The starting design, a 75-residue minibinder, lay with its fourth helix against an arsenite methyltransferase from the Patescibacteria group, supported by the preceding loop and by its second and third helices. Nothing was measured: the structures and all effects on binding were computed.

Target sequence: MAFIDPQKNIEQFGLEKGMMIADLGVGSGFYTISASKKVGEEGRVYAIDVQKNLLEKLQKQAETERIFNIEYIWGDVEKLGGTRLADSSVDAIILSNILFQIENKEALASETKRILRPNGRVLVVDWSDSFNNIGPAKEMVFNEQQAEDFFINKEFVIVKKIEAGENHYGIIFRKK

Starting binder: SDPALVPELERLIAAHRRNASGPDAFRALTNASARELLEAARTRDVKQRILDRMDWALPPSTDSVVNTFRFVFLR

Along the binder's fourth helix, Val65, Thr68, Phe69 and Phe71 covered a largely nonpolar target surface that included Phe100, Trp127, Ile134 and Met140. The binder's Asp52 and Asp55 formed salt bridges with target Lys57, while its Asp55, Asp63 and Arg70 hydrogen-bonded to target Ser28. Each variant was compared with the best design so far, called the reference.

The first variant carried Val72Lys in the fourth helix, and its predicted effect was negative. Valine had made no steady contact with the target, and the lysine variant could not be placed reliably, so contacts did not explain the loss.

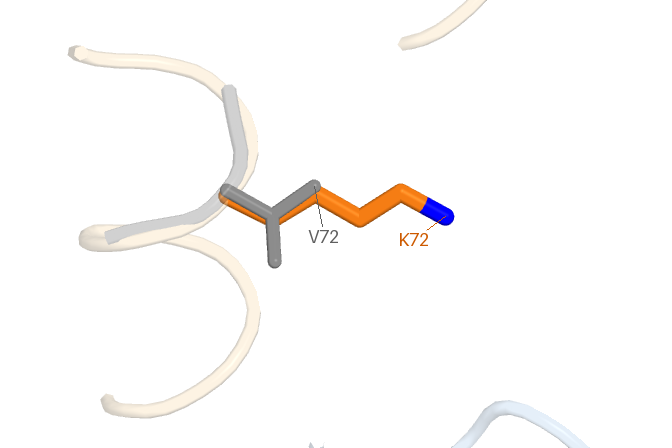
Val72Lys is laid onto the earlier design's pose, with the old side chain gray and the new one orange; no target residue (blue in close-ups) is near enough to draw. In every panel, a dashed line is a polar contact in that particular model; the text counts only contacts that most of the models share.

Ser61Ala, in the binder's loop, was computed to be neutral. Serine had rested against target Phe3. Removing its hydroxyl left the pose uncertain, and the mutation was not kept.

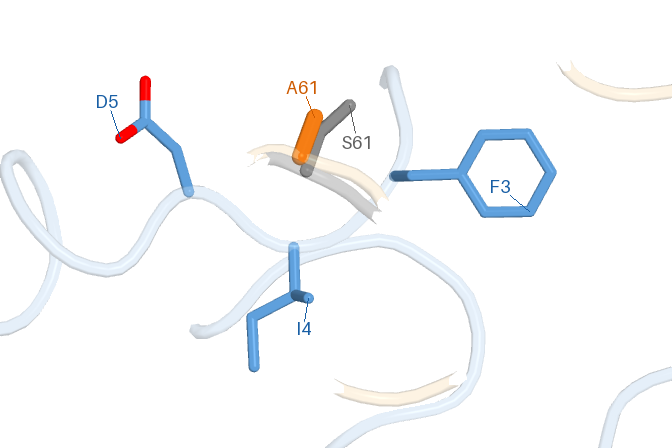
Ser61Ala is shown with target Phe3, Ile4 and Asp5.

For Trp56Asp, in the third helix, the predicted effect was positive. Tryptophan had lacked a steady partner, whereas aspartate formed a salt bridge with target Lys57. The binder's Arg70 also no longer lay near that lysine, so better charge pairing probably accounted for the gain. This variant became the reference.

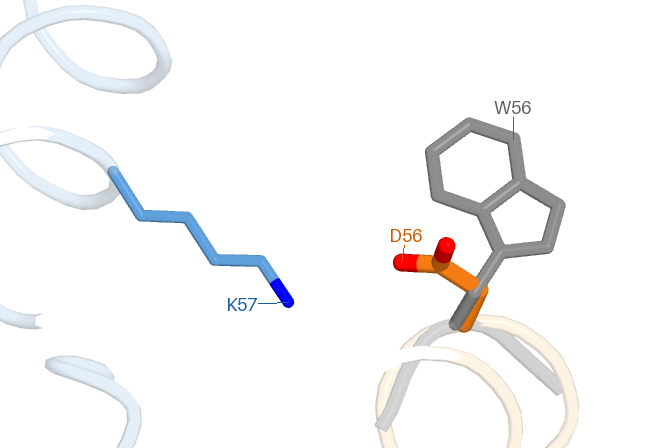
Trp56Asp is shown beside target Lys57.

Phe71Trp, in the fourth helix, was computed to be unfavorable. Phenylalanine had fitted against target Phe100, Gln101 and Met140. The larger indole may have crowded this site, although no dependable pose was available to show it.

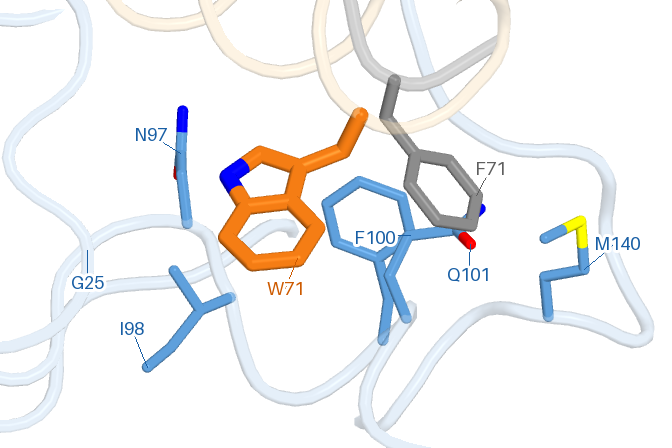
Phe71Trp appears among target Asn97, Phe100, Gln101 and Met140.

Next door, Arg70His had a strongly negative predicted effect. Arginine had lain against target Leu54, which a shorter, stiffer histidine might not reach. The variant's own contacts were unresolved.

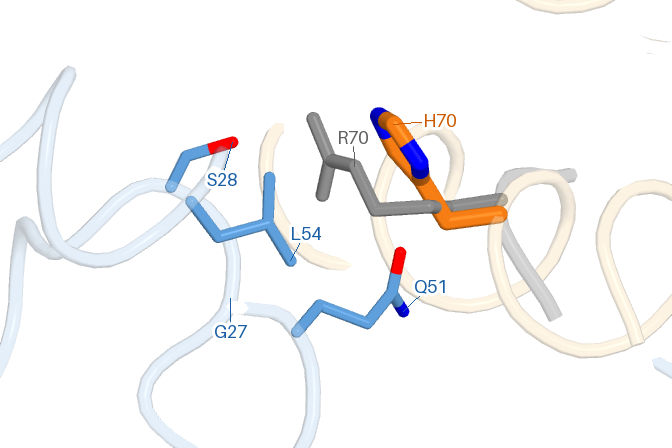
Arg70His is drawn with target Gly27, Ser28, Gln51 and Leu54.

Asp56Ile was computed to be highly unfavorable. No reliable pose emerged, but isoleucine could not have kept the salt bridge to target Lys57. With both tryptophan and isoleucine inferior to aspartate, this position appeared to call for negative charge.

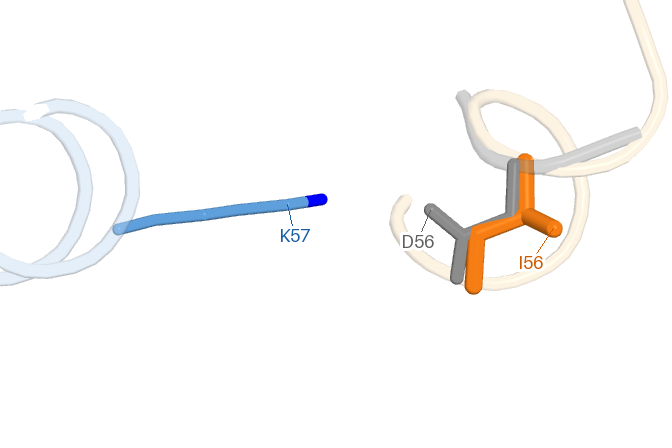
Asp56Ile is laid onto the earlier design's pose beside target Lys57.

In the second helix, the predicted effect of Arg35Gln was strongly negative. Arginine had leaned on target Asn133 and hydrogen-bonded to its backbone. Glutamine, shorter and uncharged, perhaps could not do the same, though its placement was uncertain.

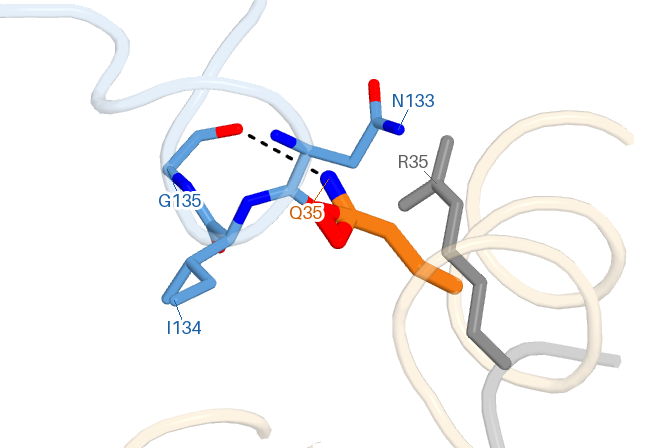
Arg35Gln is shown with target Asn133, Ile134 and Gly135.

Val72Lys, tried again on the reference containing Asp56, was computed to be favorable and was retained. Where valine had no steady partner, lysine hydrogen-bonded to the target backbone at Asn133 and Gly135 and lay against Pro136. Its amino group suited backbone carbonyls, and its long hydrocarbon stem suited the proline ring. The reversal suggested that the mutation's value depended on the rest of the binder.

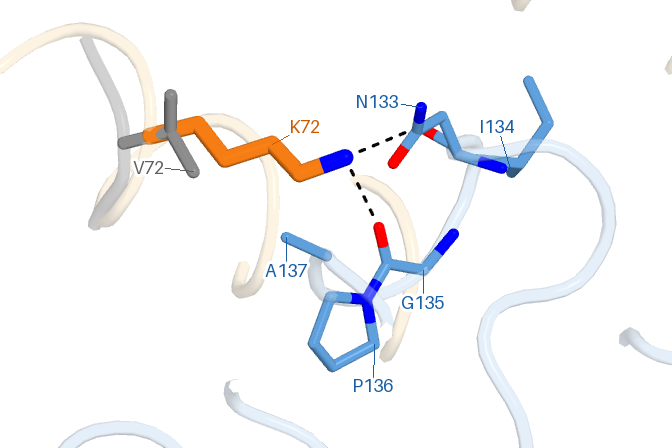
Val72Lys appears beside the target loop from Asn133 to Ala137.

Together, Asp52Val, Ser61Glu and Thr68Ser had a strongly negative predicted effect. In the reference, Asp52 had paired with target Lys57, and Ser61 had touched target Phe3 and shared a backbone hydrogen bond with Ile4. Thr68 had hydrogen-bonded to target Trp127 while contacting Phe100, Gly135 and Pro136. The variant had no trustworthy pose, and the costs of losing one charge, adding another and removing a methyl group could not be separated.

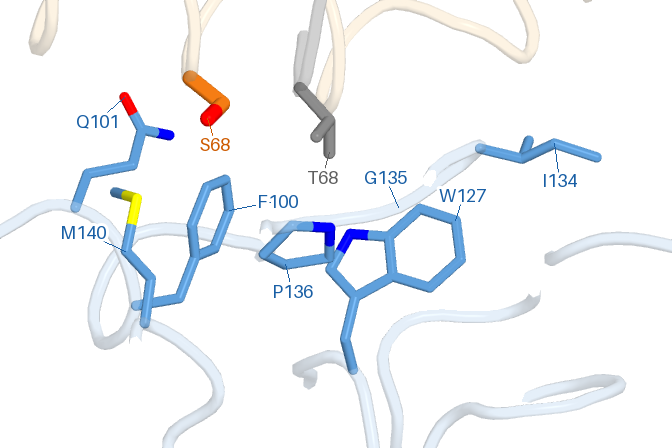
Thr68Ser is drawn with target Phe100, Trp127, Gly135 and Pro136.

Arg27Leu and Asn31Ile in the second helix, combined with Asn67Thr in the fourth, were computed to be favorable, and all three entered the reference. Leu27 settled against target Met1, which arginine had only grazed, while position 31 still just brushed target Phe3. Thr67 gave up a hydrogen bond to the target's Ser28 backbone for slight contact with Asn97 and Gln101. In the binder's loop, Pro60 replaced Asp63 against target Pro6, and Ser61 gained contact with target Ala2 and a backbone hydrogen bond with Phe3. A closer fit to the target's N-terminal segment was a plausible cause, but no single mutation could be credited.

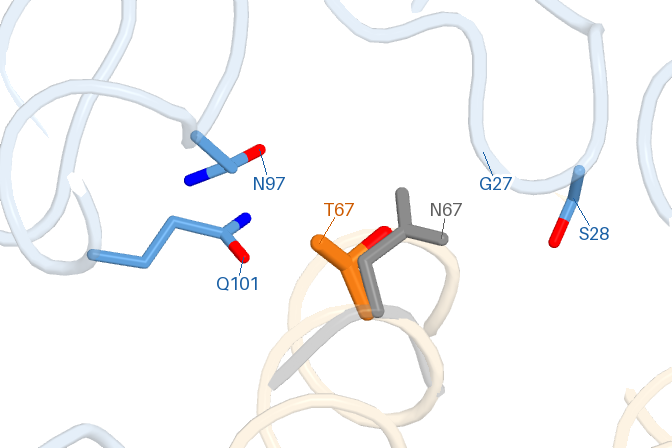
Asn67Thr is shown with target Gly27, Ser28, Asn97 and Gln101.

The predicted effect of Pro60Ile was negative. Both residues contacted target Pro6 and Phe30, so the partners offered no explanation. Proline's ring may have helped hold the binder's loop in shape.

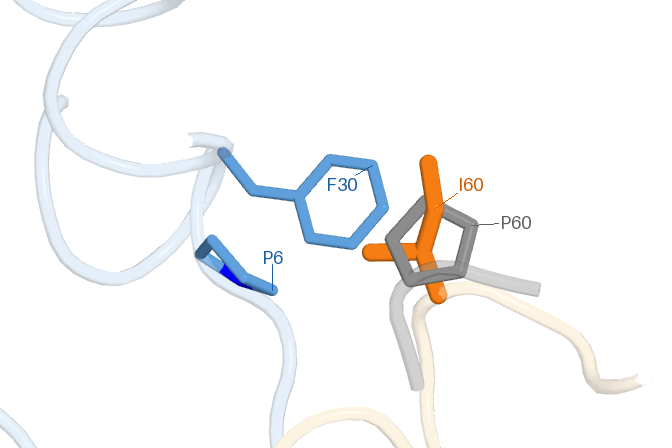
Pro60Ile appears with target Pro6 and Phe30.

Arg70Glu was computed to be highly unfavorable. Glutamate kept the contact with target Leu54 and removed a positive charge that again lay near target Lys57, but lost the hydrogen bond arginine made to Ser28 in this reference. Elsewhere, the binder's Gln48 gained a hydrogen bond to target Asn53, and its Asp24 lost packing against target Met1. Taken with the histidine result, this suggested that arginine's reach and hydrogen bonding outweighed any repulsion.

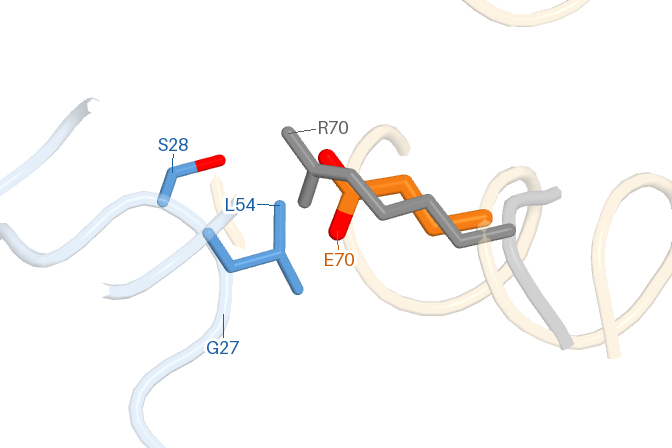
Arg70Glu is drawn with target Gly27, Ser28 and Leu54.

Asp63Thr, Val66Ile and Phe71Leu, all in the fourth helix, jointly had a negative predicted effect. Thr63 still touched target Ile4 and Phe30 but lost the hydrogen bond to Ser28, a residue that position 66 continued to graze. Leu71 kept target Phe100 and Gln101 but not Met140. Contacts also shifted elsewhere, mainly along the target's N-terminus, so the cause could not be isolated.

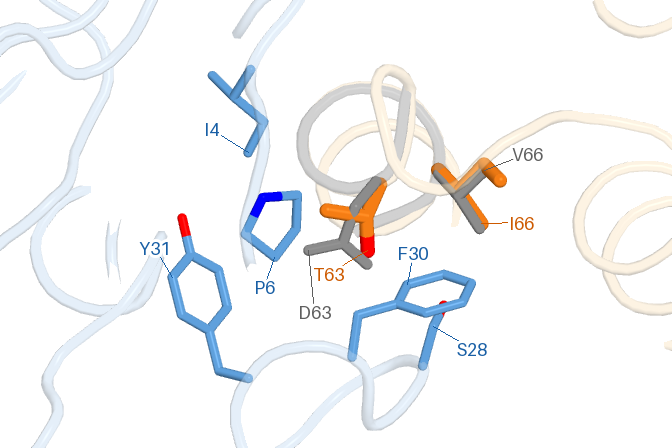
Asp63Thr and Val66Ile are shown with target Ile4, Ser28 and Phe30.

The combination of Pro60Tyr, Thr67Asn and Lys72Ile was computed to be unfavorable. Tyrosine added target Asp5 to proline's partners, and Asn67, like threonine, made only glancing contacts. Ile72 merely brushed target Gly135, lacking lysine's hydrogen bonds and its contact with Pro136. That loss was a likely contributor, though it was not tested alone.

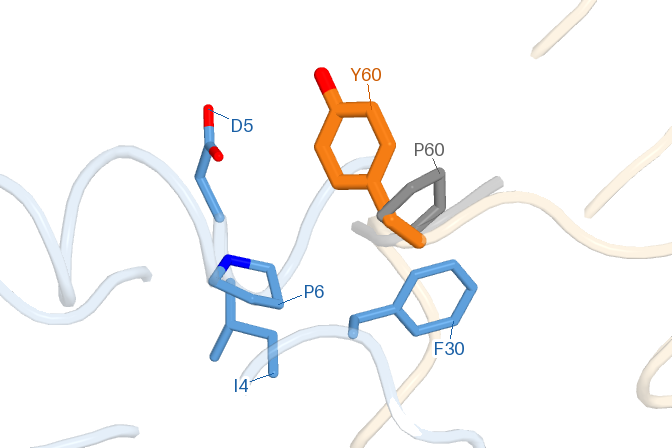
Pro60Tyr appears with target Ile4, Asp5, Pro6 and Phe30.

Leu27Ala left predicted binding essentially unchanged, and leucine stayed. Alanine scarcely reached target Met1, but the binder's Asp24 gained a backbone hydrogen bond to that residue. Leucine's packing there thus seemed dispensable.

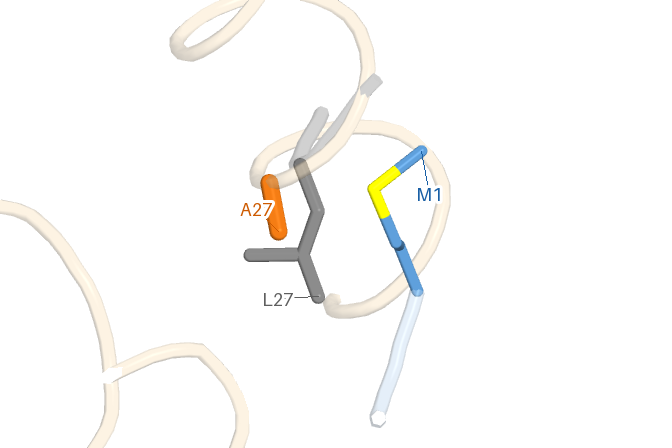
Leu27Ala is shown beside target Met1.

The reversion Ile31Asn had a negative predicted effect. Isoleucine had only skimmed target Phe3, and asparagine only skimmed Met1 and Ile134. However, the binder's Ser61 lost its backbone hydrogen bonds to target Phe3 and Ile4, and its Pro60 lost contact with target Pro6. Ile31 therefore seemed to act indirectly, perhaps by supporting the binder's loop.

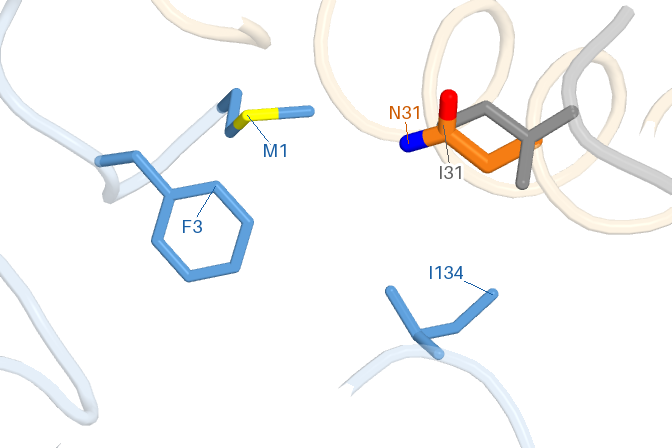
Ile31Asn is drawn with target Met1, Phe3 and Ile134.

Val66Asn was computed to be unfavorable. Valine had lightly touched target Ser28, and asparagine had no steady partner. So small a difference explained little, though asparagine's poor fit to helices may have mattered.

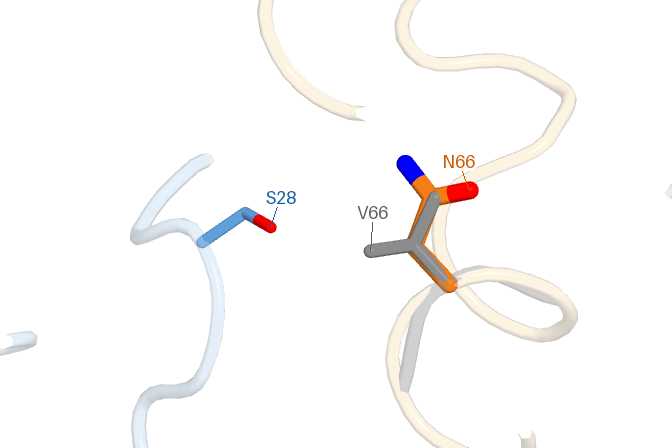
Val66Asn appears beside target Ser28.

For Thr68Met the predicted effect was neutral, and threonine was kept. Methionine preserved contact with target Phe100, Gly135 and Pro136 but lost the hydrogen bond to Trp127, while the binder's Lys72 lost its hold on the target loop. The larger nonpolar side chain may have offset those losses.

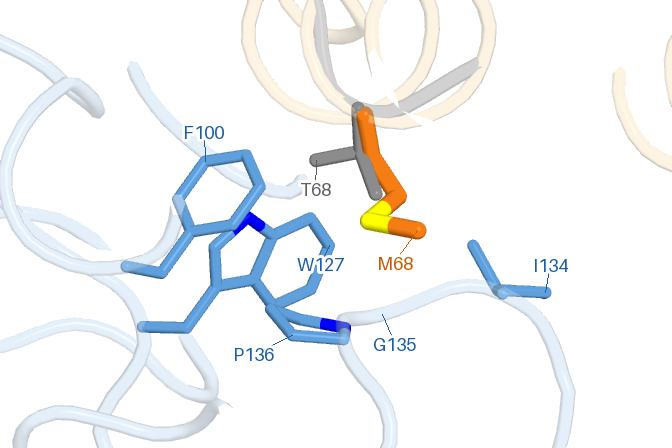
Thr68Met is shown with target Phe100, Trp127, Gly135 and Pro136.

The best design overall carried Arg27Leu, Asn31Ile, Trp56Asp, Asn67Thr and Val72Lys. Its predicted binding was far better than that of the start, and its interface was modelled with confidence.

Final binder: SDPALVPELERLIAAHRRNASGPDAFLALTIASARELLEAARTRDVKQRILDRMDDALPPSTDSVVTTFRFKFLR

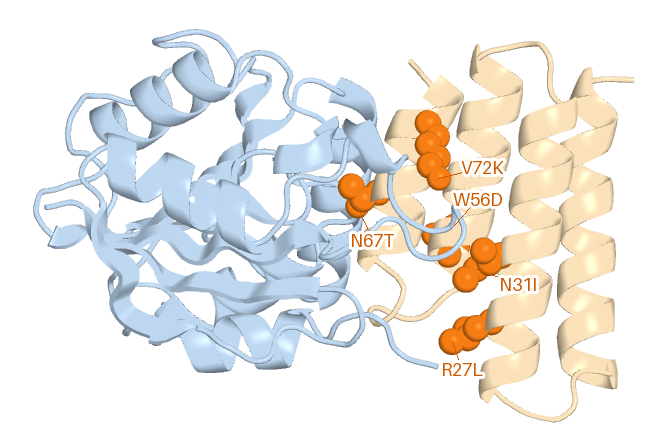
The final complex is shown with the target pale blue, the binder pale orange and the side chains that differ from the start as orange spheres.

Against this target, the predictions favored a fourth helix that covered the nonpolar surface with Val65, Phe69 and Phe71, with either threonine or methionine at position 68. Around that core they favored specific polar partners: aspartate at binder position 56 for target Lys57, arginine at 70 for target Ser28 and Leu54, and, once Asp56 was present, lysine at 72 for the target backbone at Asn133 and Gly135. The binder's Asp55 and Asp63 also bonded to target Ser28, though neither was varied alone.

Near the target's N-terminus, the predictions preferred the binder's Pro60 and Ile31, apparently to support backbone pairing, while position 27 accepted leucine or alanine. Arginine was preferred to glutamine at 35, although it was not among the final contacts. The changes to avoid, as modelled, were bulky nonpolar residues at 56, histidine or glutamate at 70, tryptophan at 71, isoleucine at 60, and asparagine at 31 or 66.